# Fitting a minibinder to a fungal phosphoesterase domain

The target was a calcineurin-like phosphoesterase domain-containing protein from a fungus classed as Dothideomycetes incertae sedis. The site was a largely hydrophobic surface where a helix lay beside several strands, and the binder was a 66-residue miniprotein. All structures and effects on binding described here were predicted by computer, not measured in a laboratory.

Target: MCLLGDIGLAKDEGLFIFLEKLLAGTPNLKIFYVMGNHEPYQISIQDTQSGFSAFEKSMTHQYDHRFILLDRKRFDSNETITVLGCTLWTSIMPSEILTVSSRLTDWNEIRGIKGWSVDDHLNAHKEDLTWLNQEVQKTNQTEPDRQIAILTYHSLATDPTANNSAHTGNDVKLGFVTDLSSQSCWTNPQVKLWAFGHNHYSCSYRDEANGKLVVSN

Starting binder: MDIDIRSVRFEFESPNGSVKIFEFVFLIDDDDDDRDEVVDEVQRLLREDRPPDDDLPPENLRIRVR

In silico complex, binder last:
């Protein structure tokens, strides 16, 4: 089972209690968790990463490695399938930076991510994307028979259906559109699936050019 | 084994009209009974126990499974 971000806040004990009770109540369940932009709200990115890493360590001991934090992580689910996961973040068009930074909760002093700038967001995107491209390239070079599932919070494409349903003529969501069409993490034929969690509505399609299954969740 | 998925979506509508969505993606592992067991446990936790978000009161939430 994959949880693709915005499940709860890392400051909230309720999030980790929910995850542990779910593992306890479902003895064969494996959880892949991708952090979204809401998990670090009202604390820092560093505190959020530390909290999830500590939880993953605890669940590895108690529940036979059935909770897997996907923070720039590869997990081989079997001999043929590799899971790659990260938040991904987004590029932001330079013309949209002031609009995005003034309107979104992420940069709110009280409710947002503590100590988080637009430059931090853009750097996190560059680091996650660089890591994804490197992992896909390494897998293609050394393990050409493996199939890859990519799990992210943020979306990879400019699909209007993926970004449209909660949108009321506002250009703010256009600032979160990332075109990955030229990136190896998209173009590599071993990548069979990309699932992402940023949308407020479900969609599923196969890309006609490469046959990849794209799922907004 | 080819990669395929099934998705399950839990929608919560709060009294102020805001909607929160918990989205679960299952990589196909060939056991529909295990998936249904997980969906039932998630519903139980969200309705009857502690939700993952302290701002989601369980009593006023409309839950929809898709």
């Amino acid at each position: 089972m994959c949880l693709l971000g915005d499940i709860g806040l890392a400051k909230d004990e309720g999030l980790f209690i929910f995850l542990e009770k779910l593992l306890a109540g479902t003895p064969n369940l494996k959880i892949f968790y991708v952090m979204g932009n809401h998990e670090p709200y009202q604390i820092s990115i560093q505190d959020t990463q530390s909290g999830f890493s500590a939880f993953e360590k605890s669940m590895t001991h108690q529940y036979d490695h059935r909770f897997i934090l996907l923070d720039r992580k590869r997990f081989d689910s079997n001999e043929t399938i590799t899971v790659l996961g990260c938040t991904l973040w987004t590029s932001i068009m330079p013309s949209e930076i002031l609009t995005v930074s003034s309107r979104l909760t992420d940069w709110n002093e009280i409710r947002g991510i503590k100590g988080w700038s637009v430059d931090d967001h853009l750097n996190a995107h560059k680091e996650d994307l660089t890591w994804l491209n490197q992992e896909v390239q390494k897998t293609n070079q050394t393990e050409p028979d493996r199939q890859i599932a990519i799990l992210t919070y943020h979306s990879l494409a400019t699909d209007p259906t993926a970004n449209n349903s909660a949108h009321t003529g506002n250009d703010v969501k256009l600032g979160f559109v990332t075109d990955l069409s030229s990136q190896s993490c998209w173009t590599n034929p071993q990548v069979k699936l990309w699932a992402f969690g940023h949308n407020h509505y479900s969609c599923s399609y196969r890309d006609e050019a490469n046959g990849k299954l794209v799922v907004s969740n | 084994m080819d990669i395929d998925i099934r998705s399950v979506r839990f929608e919560f509508e709060s009294p102020n009209g805001s909607v929160k969505i918990f989205e679960f993606v299952f990589l196909i592992d060939d056991d529909d009974d295990d998936r249904d067991e997980v969906v039932d446990e998630v519903q139980r936790l969200l309705r009857e126990d502690r939700p993952p978000d302290d701002d989601l009161p369980p009593e006023n939430l409309r839950i929809r499974v898709r």

The binder's second strand paired with the target through a backbone hydrogen bond from V25 to target C2. Its helix lay against target F18, K21, L22 and T26, while its N-terminal loop reached target I81, Q147 and L193. Each mutant was compared with the reference, the best design up to that point, beginning with this sequence. All edits refer to binder residues.

## The helix and the second strand

K20I+L46V ranked worse. K20, on the binder's second strand, had only grazed target D6, whereas L46 in the helix had rested on target F18. Valine is shorter and less comfortable in helices than leucine, so it may have weakened that contact. However, the mutant could not be placed reliably on the target, and neither edit was tested alone.

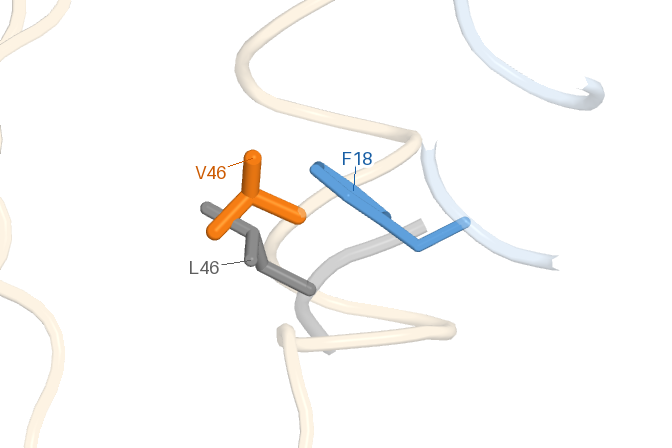
L46V beside target F18, with the old side chain in gray, the new one in orange and target residues in blue. Throughout, dashed lines are the polar contacts of just the one model drawn; the text goes by what most predictions agree on, which may be fewer bonds.

V25L+E37R left the ranking about where it was. Leucine kept the backbone bond to target C2 and the contact with N217, and also reached V215. In the binder's helix, arginine brushed target N28 where glutamate had brushed G25, T26 and P27. The binder shifted: its I3 traded target L193 for A149, and its R9 and F22 lost target S202 and I7. Gains and losses may have cancelled.

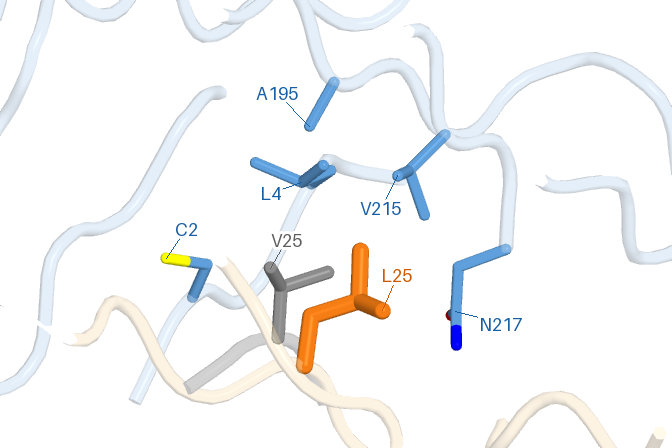
V25L among target C2, L4, A195, V215 and N217.

With I3F+V42K, the design ranked far worse. Binder I3 had nestled against target I81, Q147 and L193, and V42 had sat on target L22. No dependable binding mode emerged. A charged lysine facing leucine was a plausible cause, as was a bulky ring at position 3, but their effects could not be separated.

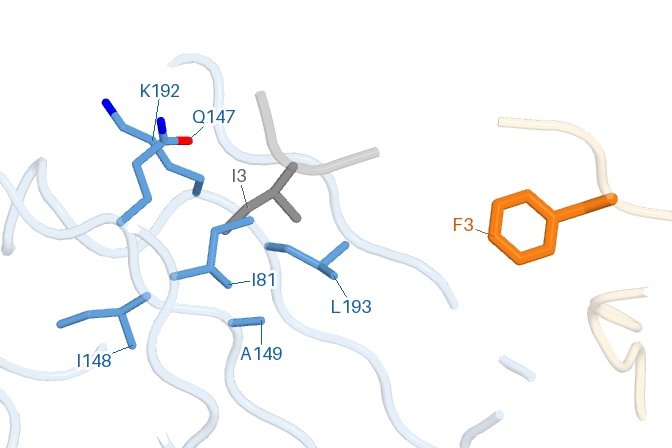
I3F, overlaid on the reference pose, near target I81, Q147, A149 and L193.

## The N-terminal loop and the strands

M1S ranked worse, and the model could no longer settle on a placement. The binder's first residue had hydrogen-bonded to target Q147 through its backbone, which serine could also have done. The known contacts therefore did not explain the drop.

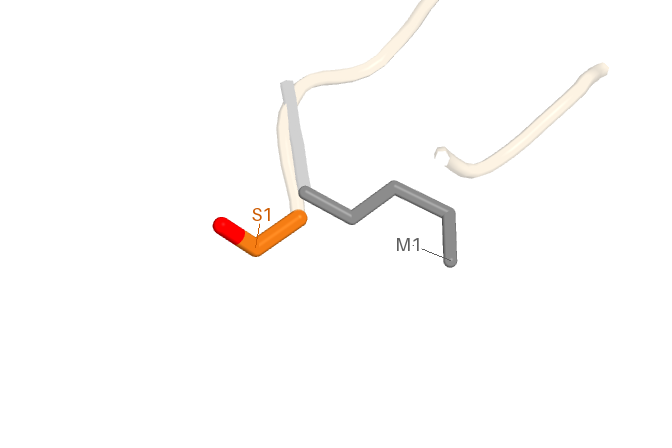
M1S, with no target residue close enough to be drawn.

The double proline mutant D2P+E23P came out worse. Binder D2 had made only glancing contact with target Q147, while E23 had leaned on target N217 from the second strand. The new arrangement was too uncertain to read. Proline lacks a backbone NH and fits poorly within strands, which made E23P the likelier culprit, though this remained an inference.

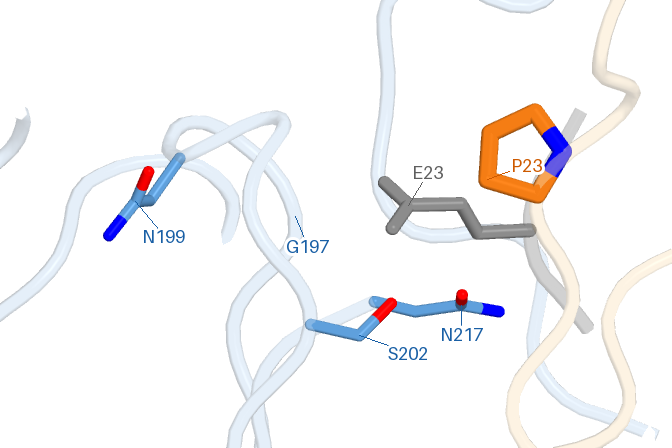
E23P near target G197, N199, S202 and N217.

I3L made no real difference to the ranking. Like isoleucine, leucine in this binder loop touched target I81 and L193, and it exchanged Q147 for A149 and K192. The patch seemed to accept either aliphatic shape.

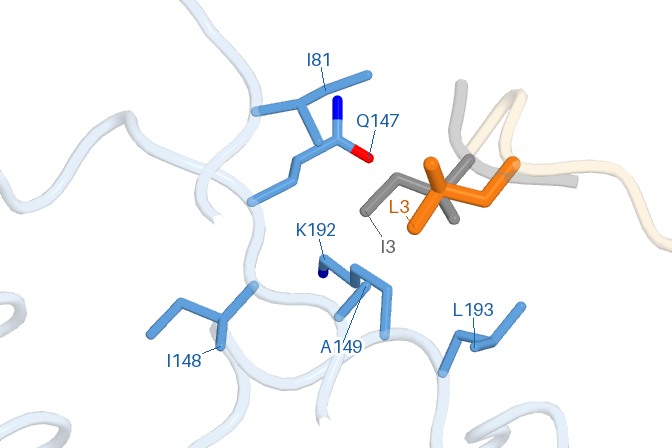
I3L beside target I81, Q147, A149, K192 and L193.

E23N+F24Y also ranked level with the reference. Asparagine hydrogen-bonded to target S202 and made a backbone bond to N217, while tyrosine preserved phenylalanine's packing against target M1 and L3. The binder moved, bringing its own M1 against target I81, Q147 and A149, but its I3, R9 and F22 lost target L193, S202 and I7, respectively. The new hydrogen bonds came with no net benefit.

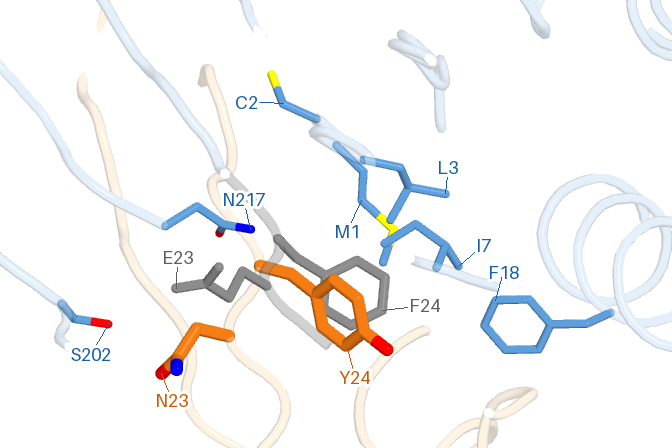
E23N+F24Y near target M1, L3, S202 and N217.

M1Q+F24M ranked worse and yielded no trustworthy pose. Binder F24 had covered target M1 and L3, and a flexible methionine may have done so less well than an aromatic ring. Yet replacing binder M1 had already hurt once, so the glutamine could equally have been responsible.

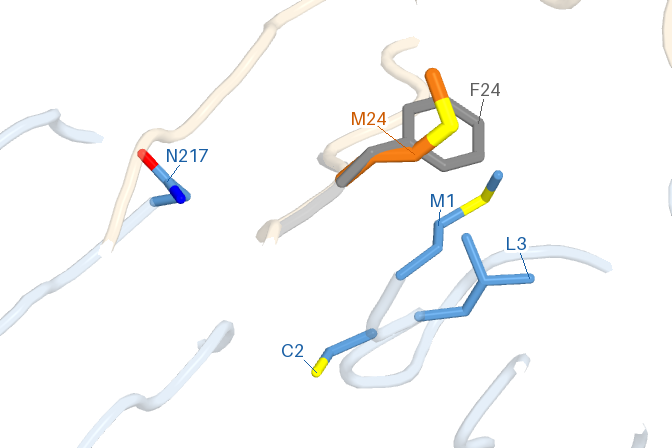
F24M beside target M1, C2, L3 and N217.

For R9Y, on the binder's first strand, the ranking was essentially unchanged. Tyrosine kept arginine's hydrogen bond to target S202 and added some packing against it, suggesting that a positive charge was unnecessary here.

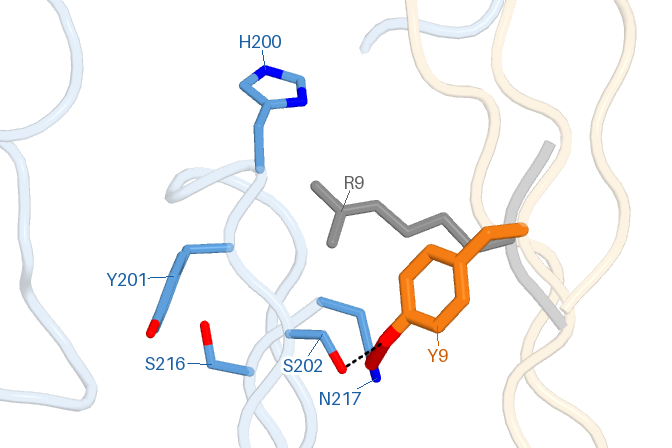
R9Y near target H200, Y201, S202 and N217.

## Around the target's helix and sheet

R9H+P52I ranked worse. Binder R9 had bonded to target S202. P52, in the loop after the binder's helix, had touched target I7, L15 and F18 and shared a backbone hydrogen bond with L15. Isoleucine might have disturbed that loop, but the mutant's position was uncertain and histidine's share was unknown.

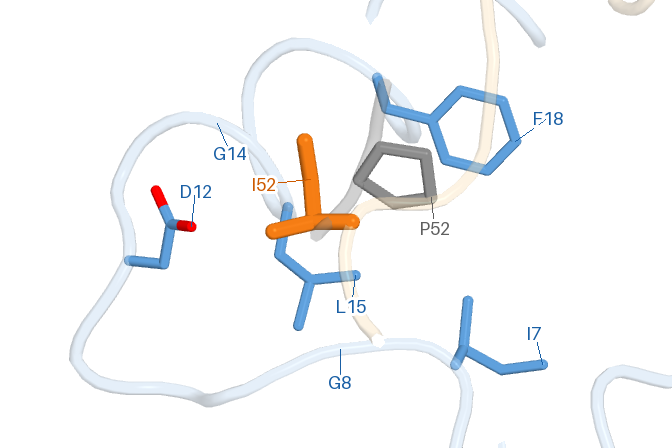
P52I among target I7, G14, L15 and F18.

Reversing a charge with R9E left the design ranking about the same. Glutamate still hydrogen-bonded to target S202, although binder V25 lost touch with target N217. Positive, neutral and negative side chains had now all served at position 9, as might be expected opposite an uncharged serine.

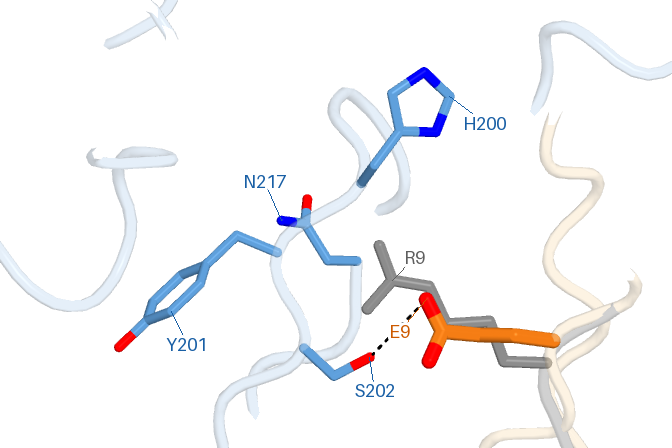
R9E near target H200, Y201, S202 and N217.

D2G+V42I ranked neither better nor worse. Glycine, like aspartate, hardly met target Q147, and isoleucine took over valine's contact with target L22, consistent with a spot suited to aliphatic side chains. The bond from binder R9 to target S202 disappeared, hinting that it mattered little.

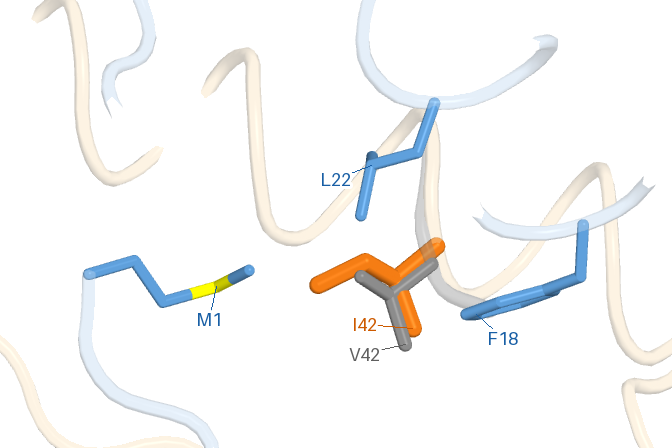
V42I beside target M1, F18 and L22.

V38T+D54N proved worse than the reference. Binder V38 had packed against target T26 and L29, while D54, in a loop, had sat against the like-charged target D12. Asparagine should have eased that repulsion, so suspicion fell on threonine, which replaced a methyl with a hydroxyl at a greasy contact. The modelled complex was too uncertain to confirm this.

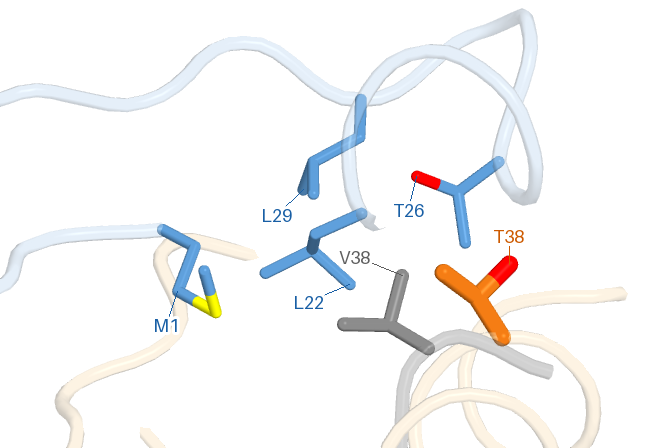
V38T, overlaid on the reference pose, near target M1, L22, T26 and L29.

P52F ranked far better and became the new reference. Surprisingly, the phenylalanine only skimmed target I7, giving up proline's packing and its backbone bond to target L15. Instead, binder P51 moved onto target I7 and L15, and binder F22 gained target F18. Binder D54 was no longer close to the like-charged target D12, and R50 left target G14. The benefit probably came from rearranging the loop, with little direct help from the ring. Isoleucine, branched next to the backbone, may not have allowed the same arrangement, though it had been tested only alongside R9H.

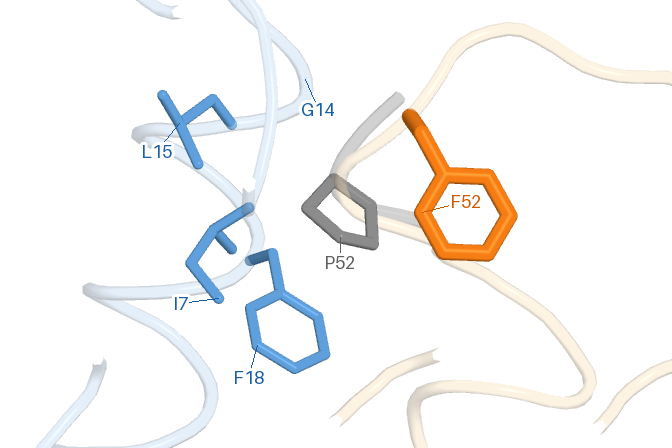
P52F near target I7, G14, L15 and F18.

Added on top of P52F, V25F+D33V ranked better, and both edits were kept. In the reference, binder V25 had touched target C2, L4 and N217. Phenylalanine retained these contacts and the backbone bond to C2, and extended to target L151 and A195, nonpolar side chains that leucine had not reached. Binder D33 had lacked a steady partner, whereas valine settled against target N28 and L29. Neighbouring binder D32 gained packing and a backbone bond with target N28, while binder F26 lost target M1. Both edits added hydrophobic contact, and neither could be credited alone.

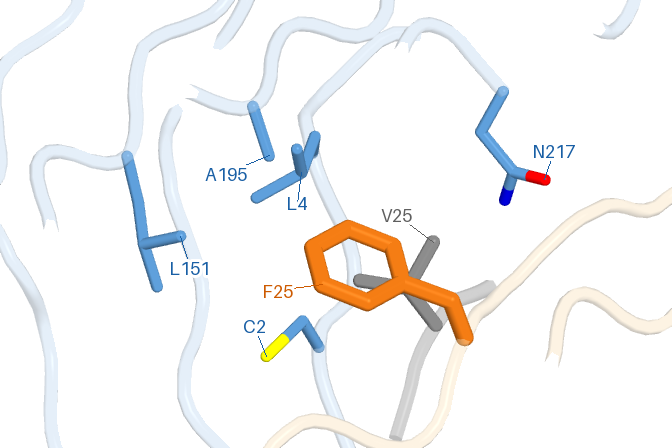
V25F among target C2, L4, L151, A195 and N217.

## The interface as a whole

The best design carried V25F+D33V+P52F. It ranked far better than the start, and its interface was predicted with confidence.

Best design: MDIDIRSVRFEFESPNGSVKIFEFFFLIDDDDVDRDEVVDEVQRLLREDRPFDDDLPPENLRIRVR

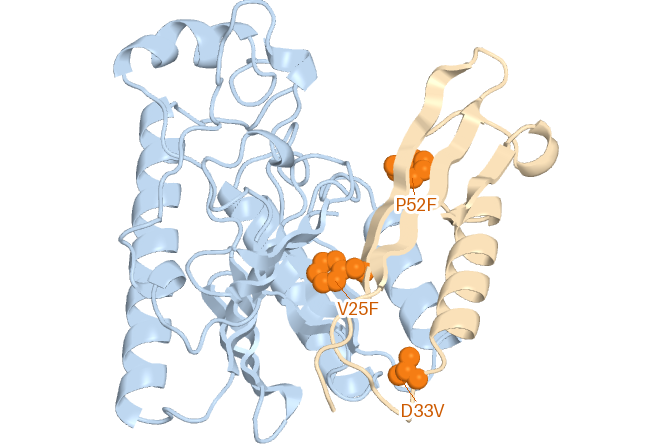
The final complex, with the target in pale blue, the binder in pale orange and the side chains changed from the start as orange spheres.

The predictions favored a broad hydrophobic surface built around the backbone pairing of binder position 25 with target C2. On that strand, the preferred design had aromatic rings at 22, 24 and 25, covering target M1, L3, I7, F18, L151 and A195. Aliphatic residues at binder positions 5, 27 and 28 extended the surface to target I81, L193 and V215.

Along the target's helix and the loop after it, the models favored aliphatic binder residues at 33, 38, 42, 45 and 46, with a salt bridge from binder D49 to target K21 at the edge. They also favored phenylalanine at binder position 52, which left P51 to cover target I7, L15 and F18. Position 9 tolerated varied side chains capable of hydrogen bonding.

The predictions argued against serine at binder position 1. More tentatively, since these edits came in pairs, they suggested avoiding proline in the pairing strand, loss of the ring at 24, a shorter side chain at 46, and polar or charged groups at 38 and 42.